The site on TsaE, a tRNA threonylcarbamoyladenosine biosynthesis protein, posed a mixed chemical problem. Aliphatic and aromatic side chains from its strands and helices lay among charged groups and loops, so a binder had to cover a greasy surface while accommodating its polar neighbours.

The target sequence was: MNRHLATEADTLALGAALAQGLVPGMVIYLCGQLGAGKTTLARGVLRGLGYAGRVKSPTFALVELYKLSRLYLYHFDFYRFDDPHELRDAGLREYFNPDSVCLVEWPEKAAGLPAADMRILMQVAGTGRRVEIFTETEAGRSCLDRLKH

The starting minibinder, 92 residues long, was: MSPEQRAARMKVLGVRRYLRKAEARGEDIDEALPVLEDSIRDIAEVAIEERDVAVGEGALELAKLAARVLGRPSEALARIQRRAEDFLREER

Folding the sequences together gives this model.
């Protein structure tokens, strides 16, 4: 799928629409340059899942946890991560489990992550954004199919 | 271990990594300070709520480390340090 997002509100709306197809156990990679709208998309997803609180950037703390009615959502940001050995004993894989959804910003900065069900590439396009969505699994394809309808 | 404890332990690692790199590079942390204070406060709150001594020790460590790297007083860091110290005193 390829789509133009003219405004921040369009990015939030796409996130909310994606939320409708998310199921526990899914891993979503959010890719793109700094300022491409990845965190705004994550906010849209959380709003679409019914989270009404403040959405915090996980840039310094690596992770933020959101306890929602039917699942946990982990929002990772590996932007500042340079060495996967620093997290070797942290049990990073424990976060990618059947009861959780994981949104991962800057997945290329971390080694040993599980394969994503969906990859979302965001790019600055003039004053707006361009988004491309790729799916790798049945869960990812099902989520994308719901988004198109 | 609860999802809250698990996330707090990851936050300890992330914040420690950031602060140690900033210290080693001689970089100031002024721009990041409000977010760091918020993160360290959250870690301490989880420690208290979950009665998790290891997370509490992490919060104390980070409050002291951030204050050292900052090189000037922060009321927020001082309050977090006192909360963590009081918690650890009660649990030990």
């Amino acid at each position: 799928m390829n789509r133009h997002l003219a405004t921040e509100a369009d990015t939030l709306a796409l996130g909310a629409a994606l939320a409708q197809g998310l199921v526990p156990g899914m891993v979503i990679y959010l890719c793109g340059q700094l300022g491409a709208g990845k965190t705004t998309l994550a906010r849209g997803v959380l709003r679409g899942l019914g989270y009404a609180g403040r959405v915090k950037s996980p840039t310094f703390a690596l992770v933020e946890l959101y306890k929602l009615s039917r699942l946990y959502l982990y929002h990772f940001d590996f932007y500042r991560f340079d060495d996967p050995h620093e997290l070797r004993d942290a049990g990073l894989r424990e976060y990618f489990n059947p009861d959780s959804v994981c949104l991962v910003e800057w997945p290329e900065k971390a080694a040993g992550l599980p394969a994503a069900d969906m990859r979302i590439l965001m790019q600055v396009a003039g004053t707006g954004r361009r988004v491309e969505i790729f799916t790798e699994t049945e869960a990812g394809r099902s989520c994308l199919d719901r988004l198109k309808h | 271990m609860s999802p809250e404890q698990r996330a707090a332990r990851m936050k300890v690692l992330g914040v420690r990594r950031y602060l140690r790199k900033a210290e080693a590079r001689g970089e100031d942390i002024d721009e990041a300070l409000p977010v760091l204070e918020d993160s360290i406060r959250d870690i301490a709150e989880v420690a208290i709520e979950e009665r998790d001594v290891a997370v509490g020790e992490g919060a104390l460590e980070l409050a002291k480390l951030a204050a050292r790297v900052l090189g000037r007083p922060s009321e927020a860091l001082a309050r977090i340090q006192r909360r963590a110290e009081d918690f650890l005193r009660e649990e030990r």

All complexes here were modelled, so structures and binding outcomes alike were predictions, not measurements. The binder's first helix made most of the interface, placing Met10 against the target's hydrophobic surface and Arg17 near the target's Asp82 and Glu86. Its second helix reached the target's Phe60 and Lys56. This binder served as the initial working design.

The first design combined A7R, M10R and S39V. Binder Ala7 had rested on target Leu65, Met10 had sat among Leu62, Val63, Leu92 and Tyr95, and Ser39, on the second helix, had grazed Ala61. Predicted binding became far weaker. No reliable pose emerged, but placing two arginines against a hydrophobic surface probably carried a heavy desolvation cost.

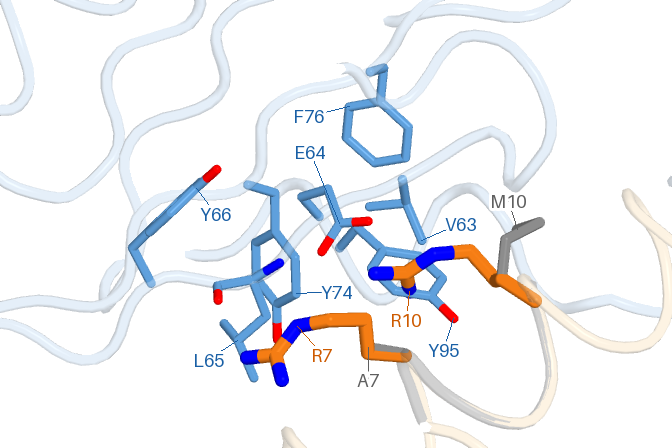
M10R and A7R are laid onto the earlier pose near target Val63, Leu65 and Tyr95, with old side chains gray, new ones orange and target residues blue. Only one of the repeated predictions is pictured each time, with dashes for its possible hydrogen bonds; a bond that most other predictions lack is treated as absent in the text.

Next came R6N, L13I and D38E. Binder Arg6 had lain against target Glu94 and Tyr95, forming a salt bridge with the former; Leu13 had touched Leu87 and Ala90; and Asp38 had paired with Arg54 and Lys56. The modelled interaction was essentially unchanged, and the mutations were dropped. Asn6 hydrogen-bonded to target Tyr74 and the Glu94 backbone, perhaps offsetting the lost salt bridge, while Ile13 still met Ala90 and Glu38 kept both basic partners.

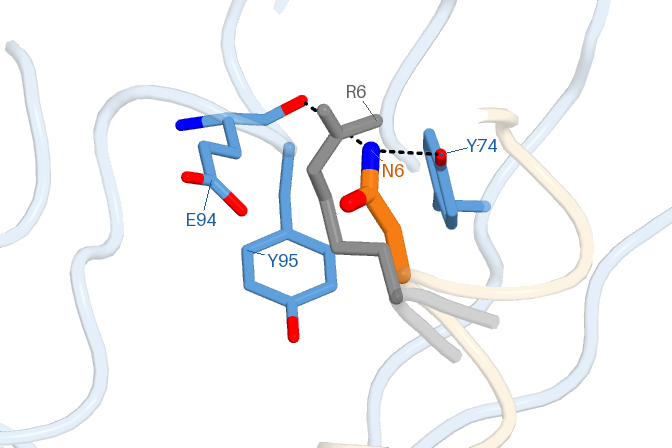
R6N is shown beside target Tyr74, Glu94 and Tyr95.

S2T, L33I and E91D altered the binder's opening loop, second helix and fourth helix, at positions with no persistent target contact. Predicted binding stayed about level, so the working design stood. The replacements also stayed off the target, which plausibly explained the indifference.

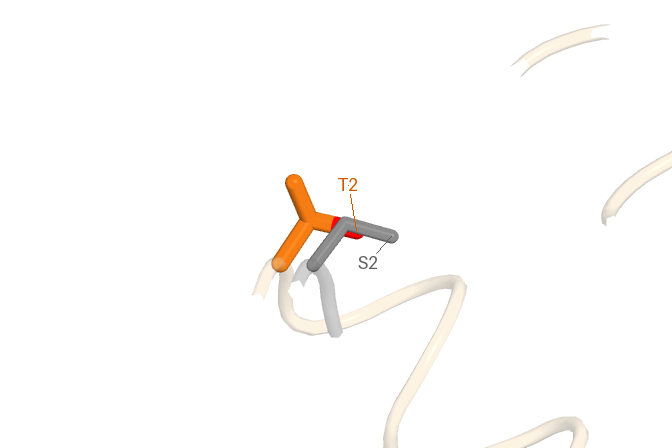
S2T is shown with no target residue close enough to draw.

E4F, R6V and K11Y replaced three charges on the first helix. Glu4 had leaned on target Leu65, Arg6 on Glu94 and Tyr95, and Lys11 on Ala61 and Val63 while pairing with Glu64. This design was predicted to bind far more weakly and could not be placed with confidence. Lost salt bridges or added aromatic bulk could have been responsible.

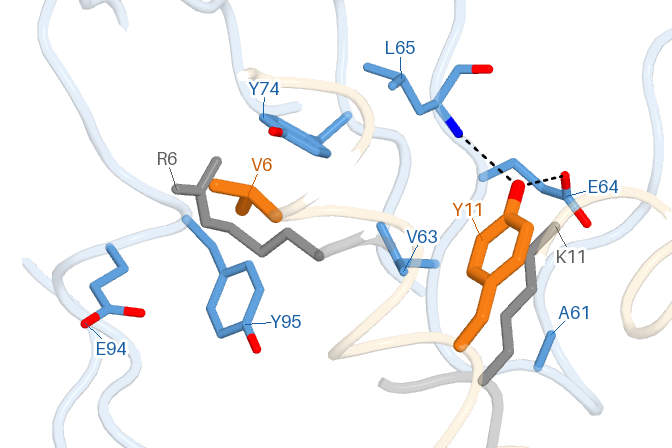
K11Y and R6V appear with target Val63, Glu64, Glu94 and Tyr95.

Another design carried E4D, K11N and L13N, where the old residues had contacted target Leu65, the Ala61, Val63 and Glu64 group, and Leu87 and Ala90, respectively. The modelled interaction got much weaker. Asp4 gained a salt bridge to target Lys67, but Asn11 exchanged the Glu64 pairing for a hydrogen bond to the Val63 backbone, and Asn13 disengaged. The lost charge pair and hydrophobic contact probably outweighed the gains.

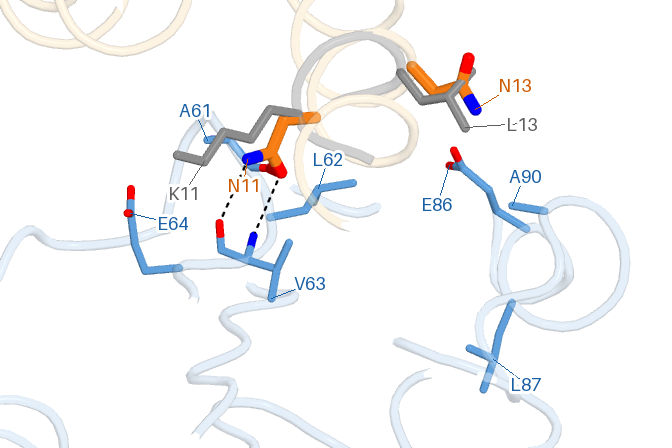
K11N and L13N are drawn with target Val63, Glu64, Leu87 and Ala90.

P3G, E4L and Y18N followed. Binder Pro3 had rested on target Tyr72, Glu4 on Leu65, and Tyr18 on Phe60 and Arg80. The prediction was for weaker binding. Asn18 kept both neighbours and added hydrogen bonds, but Gly3 and Leu4 only brushed the target, and binder Val35 lost Phe60. Looser packing seemed a likely cause.

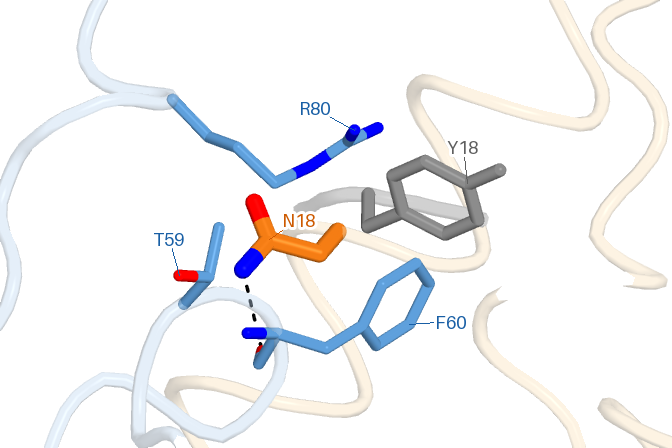
Y18N is shown near target Thr59, Phe60 and Arg80.

A7V, K11L and R17Y were tried together. Binder Ala7 had touched target Leu65, Lys11 had paired with Glu64, and Arg17 had bridged Asp82 and Glu86 while hydrogen-bonding to the Arg80 backbone. Predicted binding fell sharply. Val7 reached target Val63, Leu65 and Tyr74, Leu11 retained only Ala61, and Tyr17 lay against Phe81 and hydrogen-bonded to Glu86. Removing positive charges opposite those carboxylates was the likeliest explanation, though no mutation was isolated.

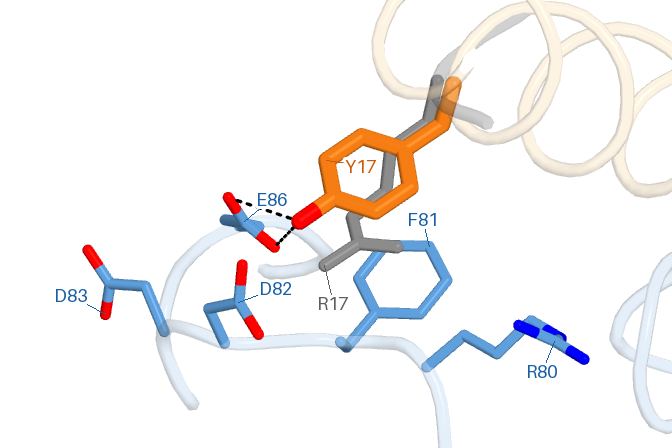
R17Y appears among target Arg80, Phe81, Asp82 and Glu86.

With L13E, D38E and D42L, the changes fell on a leucine touching target Leu87 and Ala90 and on two aspartates paired with target Lys56, the first also with Arg54. The modelled interaction weakened. Glu13 only skimmed Leu87, and neither Glu38 nor Leu42 held a lasting contact. A carboxylate probably suited the nonpolar surface poorly, and the second helix's lost salt bridges may have contributed.

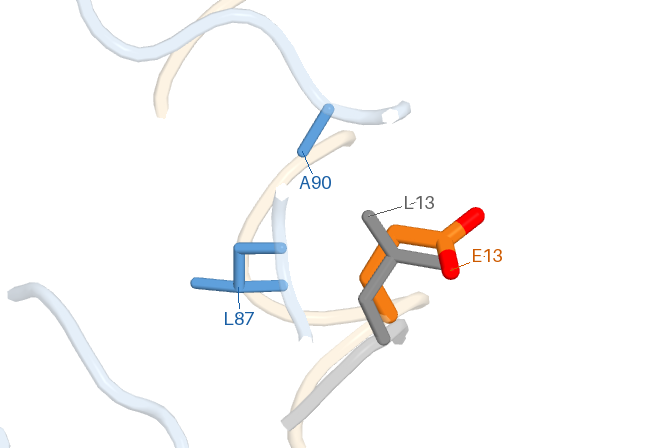
L13E is drawn beside target Leu87 and Ala90.

The next design introduced R6L, M10L and S39I. Binder Arg6 had paired with target Glu94, Met10 had occupied the patch around Leu62 and Leu92, and Ser39 had scarcely reached Ala61. It was predicted to bind more tightly and became the working design. Leu6 gave up the salt bridge but kept the packing and the backbone hydrogen bond to Tyr95. Leu10 added target Phe76 to methionine's partners, and Ile39 settled against Phe60 and Ala61. Better hydrophobic complementarity probably explained the gain, with the credit belonging to the set.

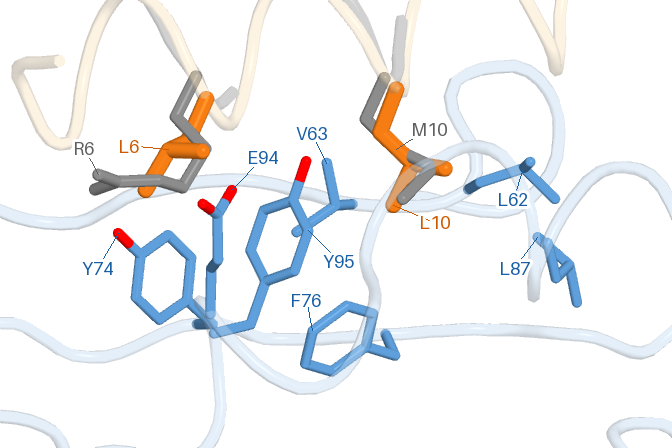
M10L and R6L are shown with target Leu62, Val63, Phe76, Glu94 and Tyr95.

On that background came E4D, L6Y and L10Y. Binder Glu4 had touched target Leu65, Leu6 had covered Glu94 and Tyr95, and Leu10 had filled the hydrophobic patch. Far weaker binding was predicted, with no dependable pose. Tyrosine at position 10 may have been too large and polar for a space that accepted leucine and methionine.

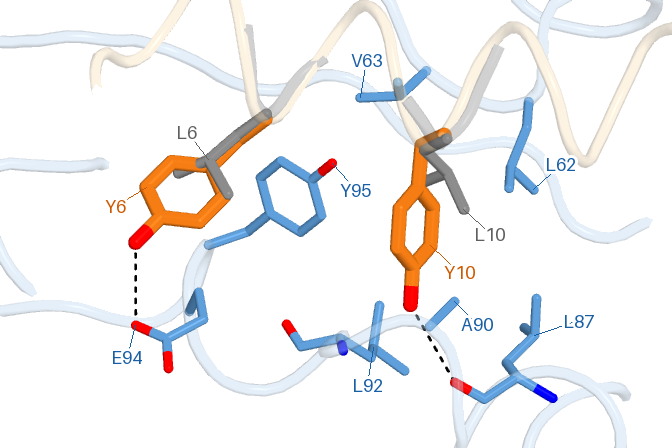
L10Y and L6Y appear near target Leu62, Val63, Leu92 and Tyr95.

E4D was then combined with L6F and A7V. Binder Glu4 and Ala7 had both lain on target Leu65, and Leu6 on Glu94 and Tyr95. The modelled interaction held steady, and nothing was carried forward. Asp4 paired with target Lys67, Phe6 preserved leucine's contacts, and Val7 added Val63 and Tyr74. This tolerance pointed toward L10Y as the main problem in the preceding design.

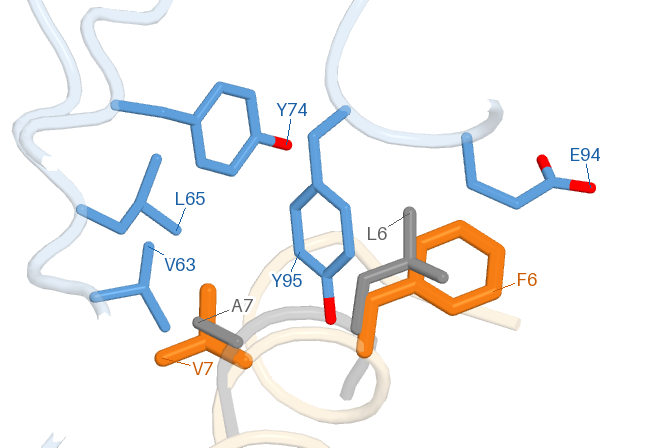
L6F and A7V are drawn with target Val63, Leu65, Tyr74 and Tyr95.

Of the positions changed by M1S, R25E and D42E, only binder Asp42 had consistently engaged the target, through a salt bridge to Lys56. The modelled interaction got stronger, and all three mutations entered the working design. The contacts did not explain this: Ser1 and Glu25 stayed off the target, while Glu42 lost the salt bridge and sat near the like-charged target Glu64.

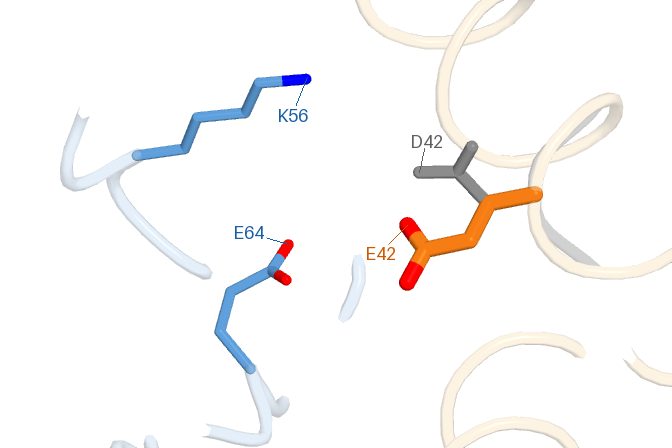
D42E is shown with target Lys56 and Glu64.

L6M, A7I and L13R returned to the first helix. Leu6 had packed against target Glu94 and Tyr95, whereas by now Ala7 only brushed Val63, Leu65 and Tyr95, and Leu13 only grazed Ala90. The design was predicted to bind more weakly. Met6 kept its partners, Ile7 packed more extensively and Arg13 paired with target Asp89, but binder Pro3 and Glu4 lost Leu65. Isoleucine may have displaced the start of the helix, or arginine may have been costly to desolvate.

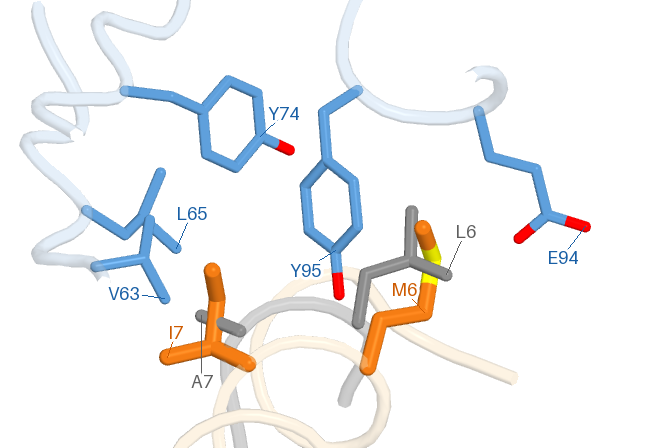
A7I and L6M appear beside target Val63, Leu65, Tyr74 and Tyr95.

In A7V, V12I and A44G, the lightly engaged binder Ala7 was changed alongside two helical residues without stable target contacts. Predicted binding was much the same, and the working design was retained. Val7 again met target Val63, Leu65 and Tyr74, while Ile12 and Gly44 remained uninvolved. Valine thus appeared tolerated, strengthening the case against K11L or R17Y in the earlier combination.

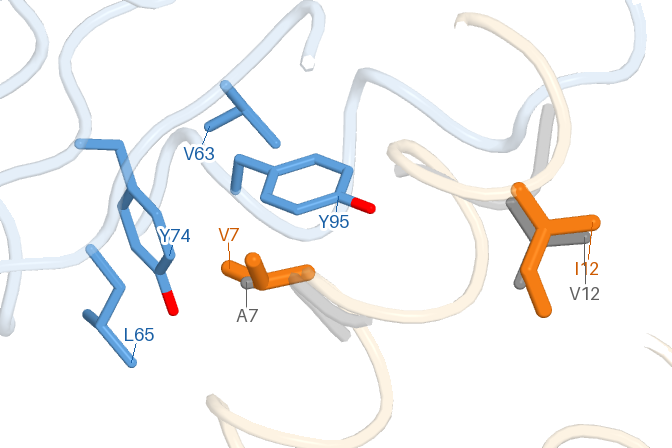
A7V and V12I are drawn with target Val63, Leu65, Tyr74 and Tyr95.

A8M, A63I and P73E affected the binder's first helix, third helix and a loop, all at positions outside the interface. The modelled interaction showed no clear change, and none was kept. The new side chains found no steady partners, and although binder Ile39 lost its contact with target Phe60, no net cost was apparent.

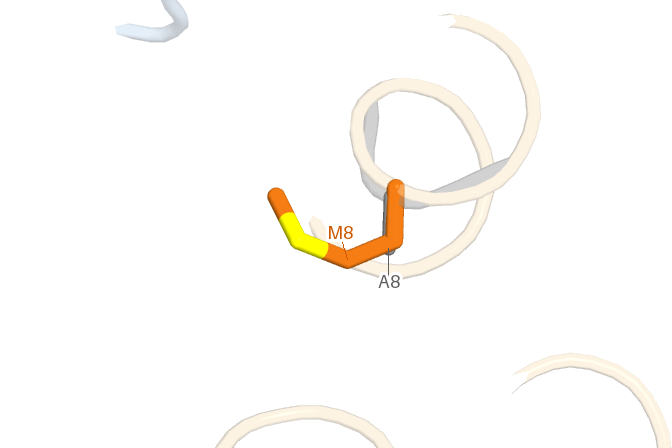
A8M is shown with no target residue within drawing range.

The best design overall therefore carried M1S, R6L, M10L, R25E, S39I and D42E. It had a confidently modelled interface and was predicted to bind far more tightly than the start.

Its sequence was: SSPEQLAARLKVLGVRRYLRKAEAEGEDIDEALPVLEDIIREIAEVAIEERDVAVGEGALELAKLAARVLGRPSEALARIQRRAEDFLREER

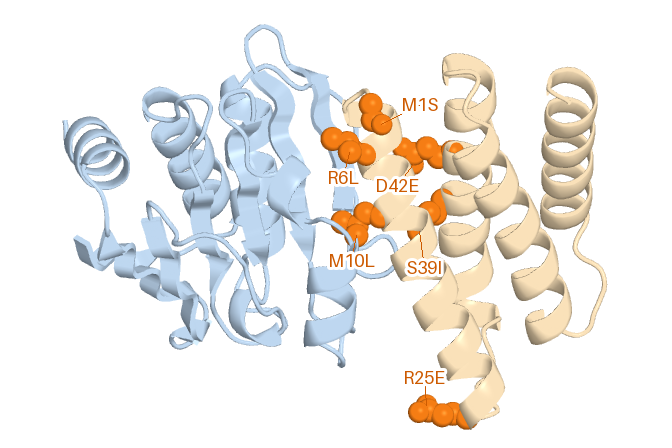
The whole final complex is shown with the target pale blue, the binder pale orange and side chains differing from the start as orange spheres.

Taken together, the predictions favoured a hydrophobic centre flanked by basic residues. Binder position 10 suited leucine, against target Leu62, Val63, Phe76, Leu92 and Tyr95. Position 6 carried leucine but was more permissive, and position 7 accepted alanine or valine. Binder Pro3 and Glu4 covered target Leu65, while Tyr18, Ala32, Val35, Leu36 and Ile39 gathered around target Phe60. The favoured designs also kept Lys11 opposite target Glu64, Arg17 opposite Asp82 and Glu86, and Lys21, which was never varied, beside Asp82.

With the caution that mutations always came in groups, the predictions argued against arginine or tyrosine at binder position 10, side chains larger than valine at 7, neutral replacements at 11 or 17, and polar or charged residues at 13. They favoured moderately sized aliphatic side chains on the hydrophobic patch, with the salt bridges from Lys11 and Arg17 left intact.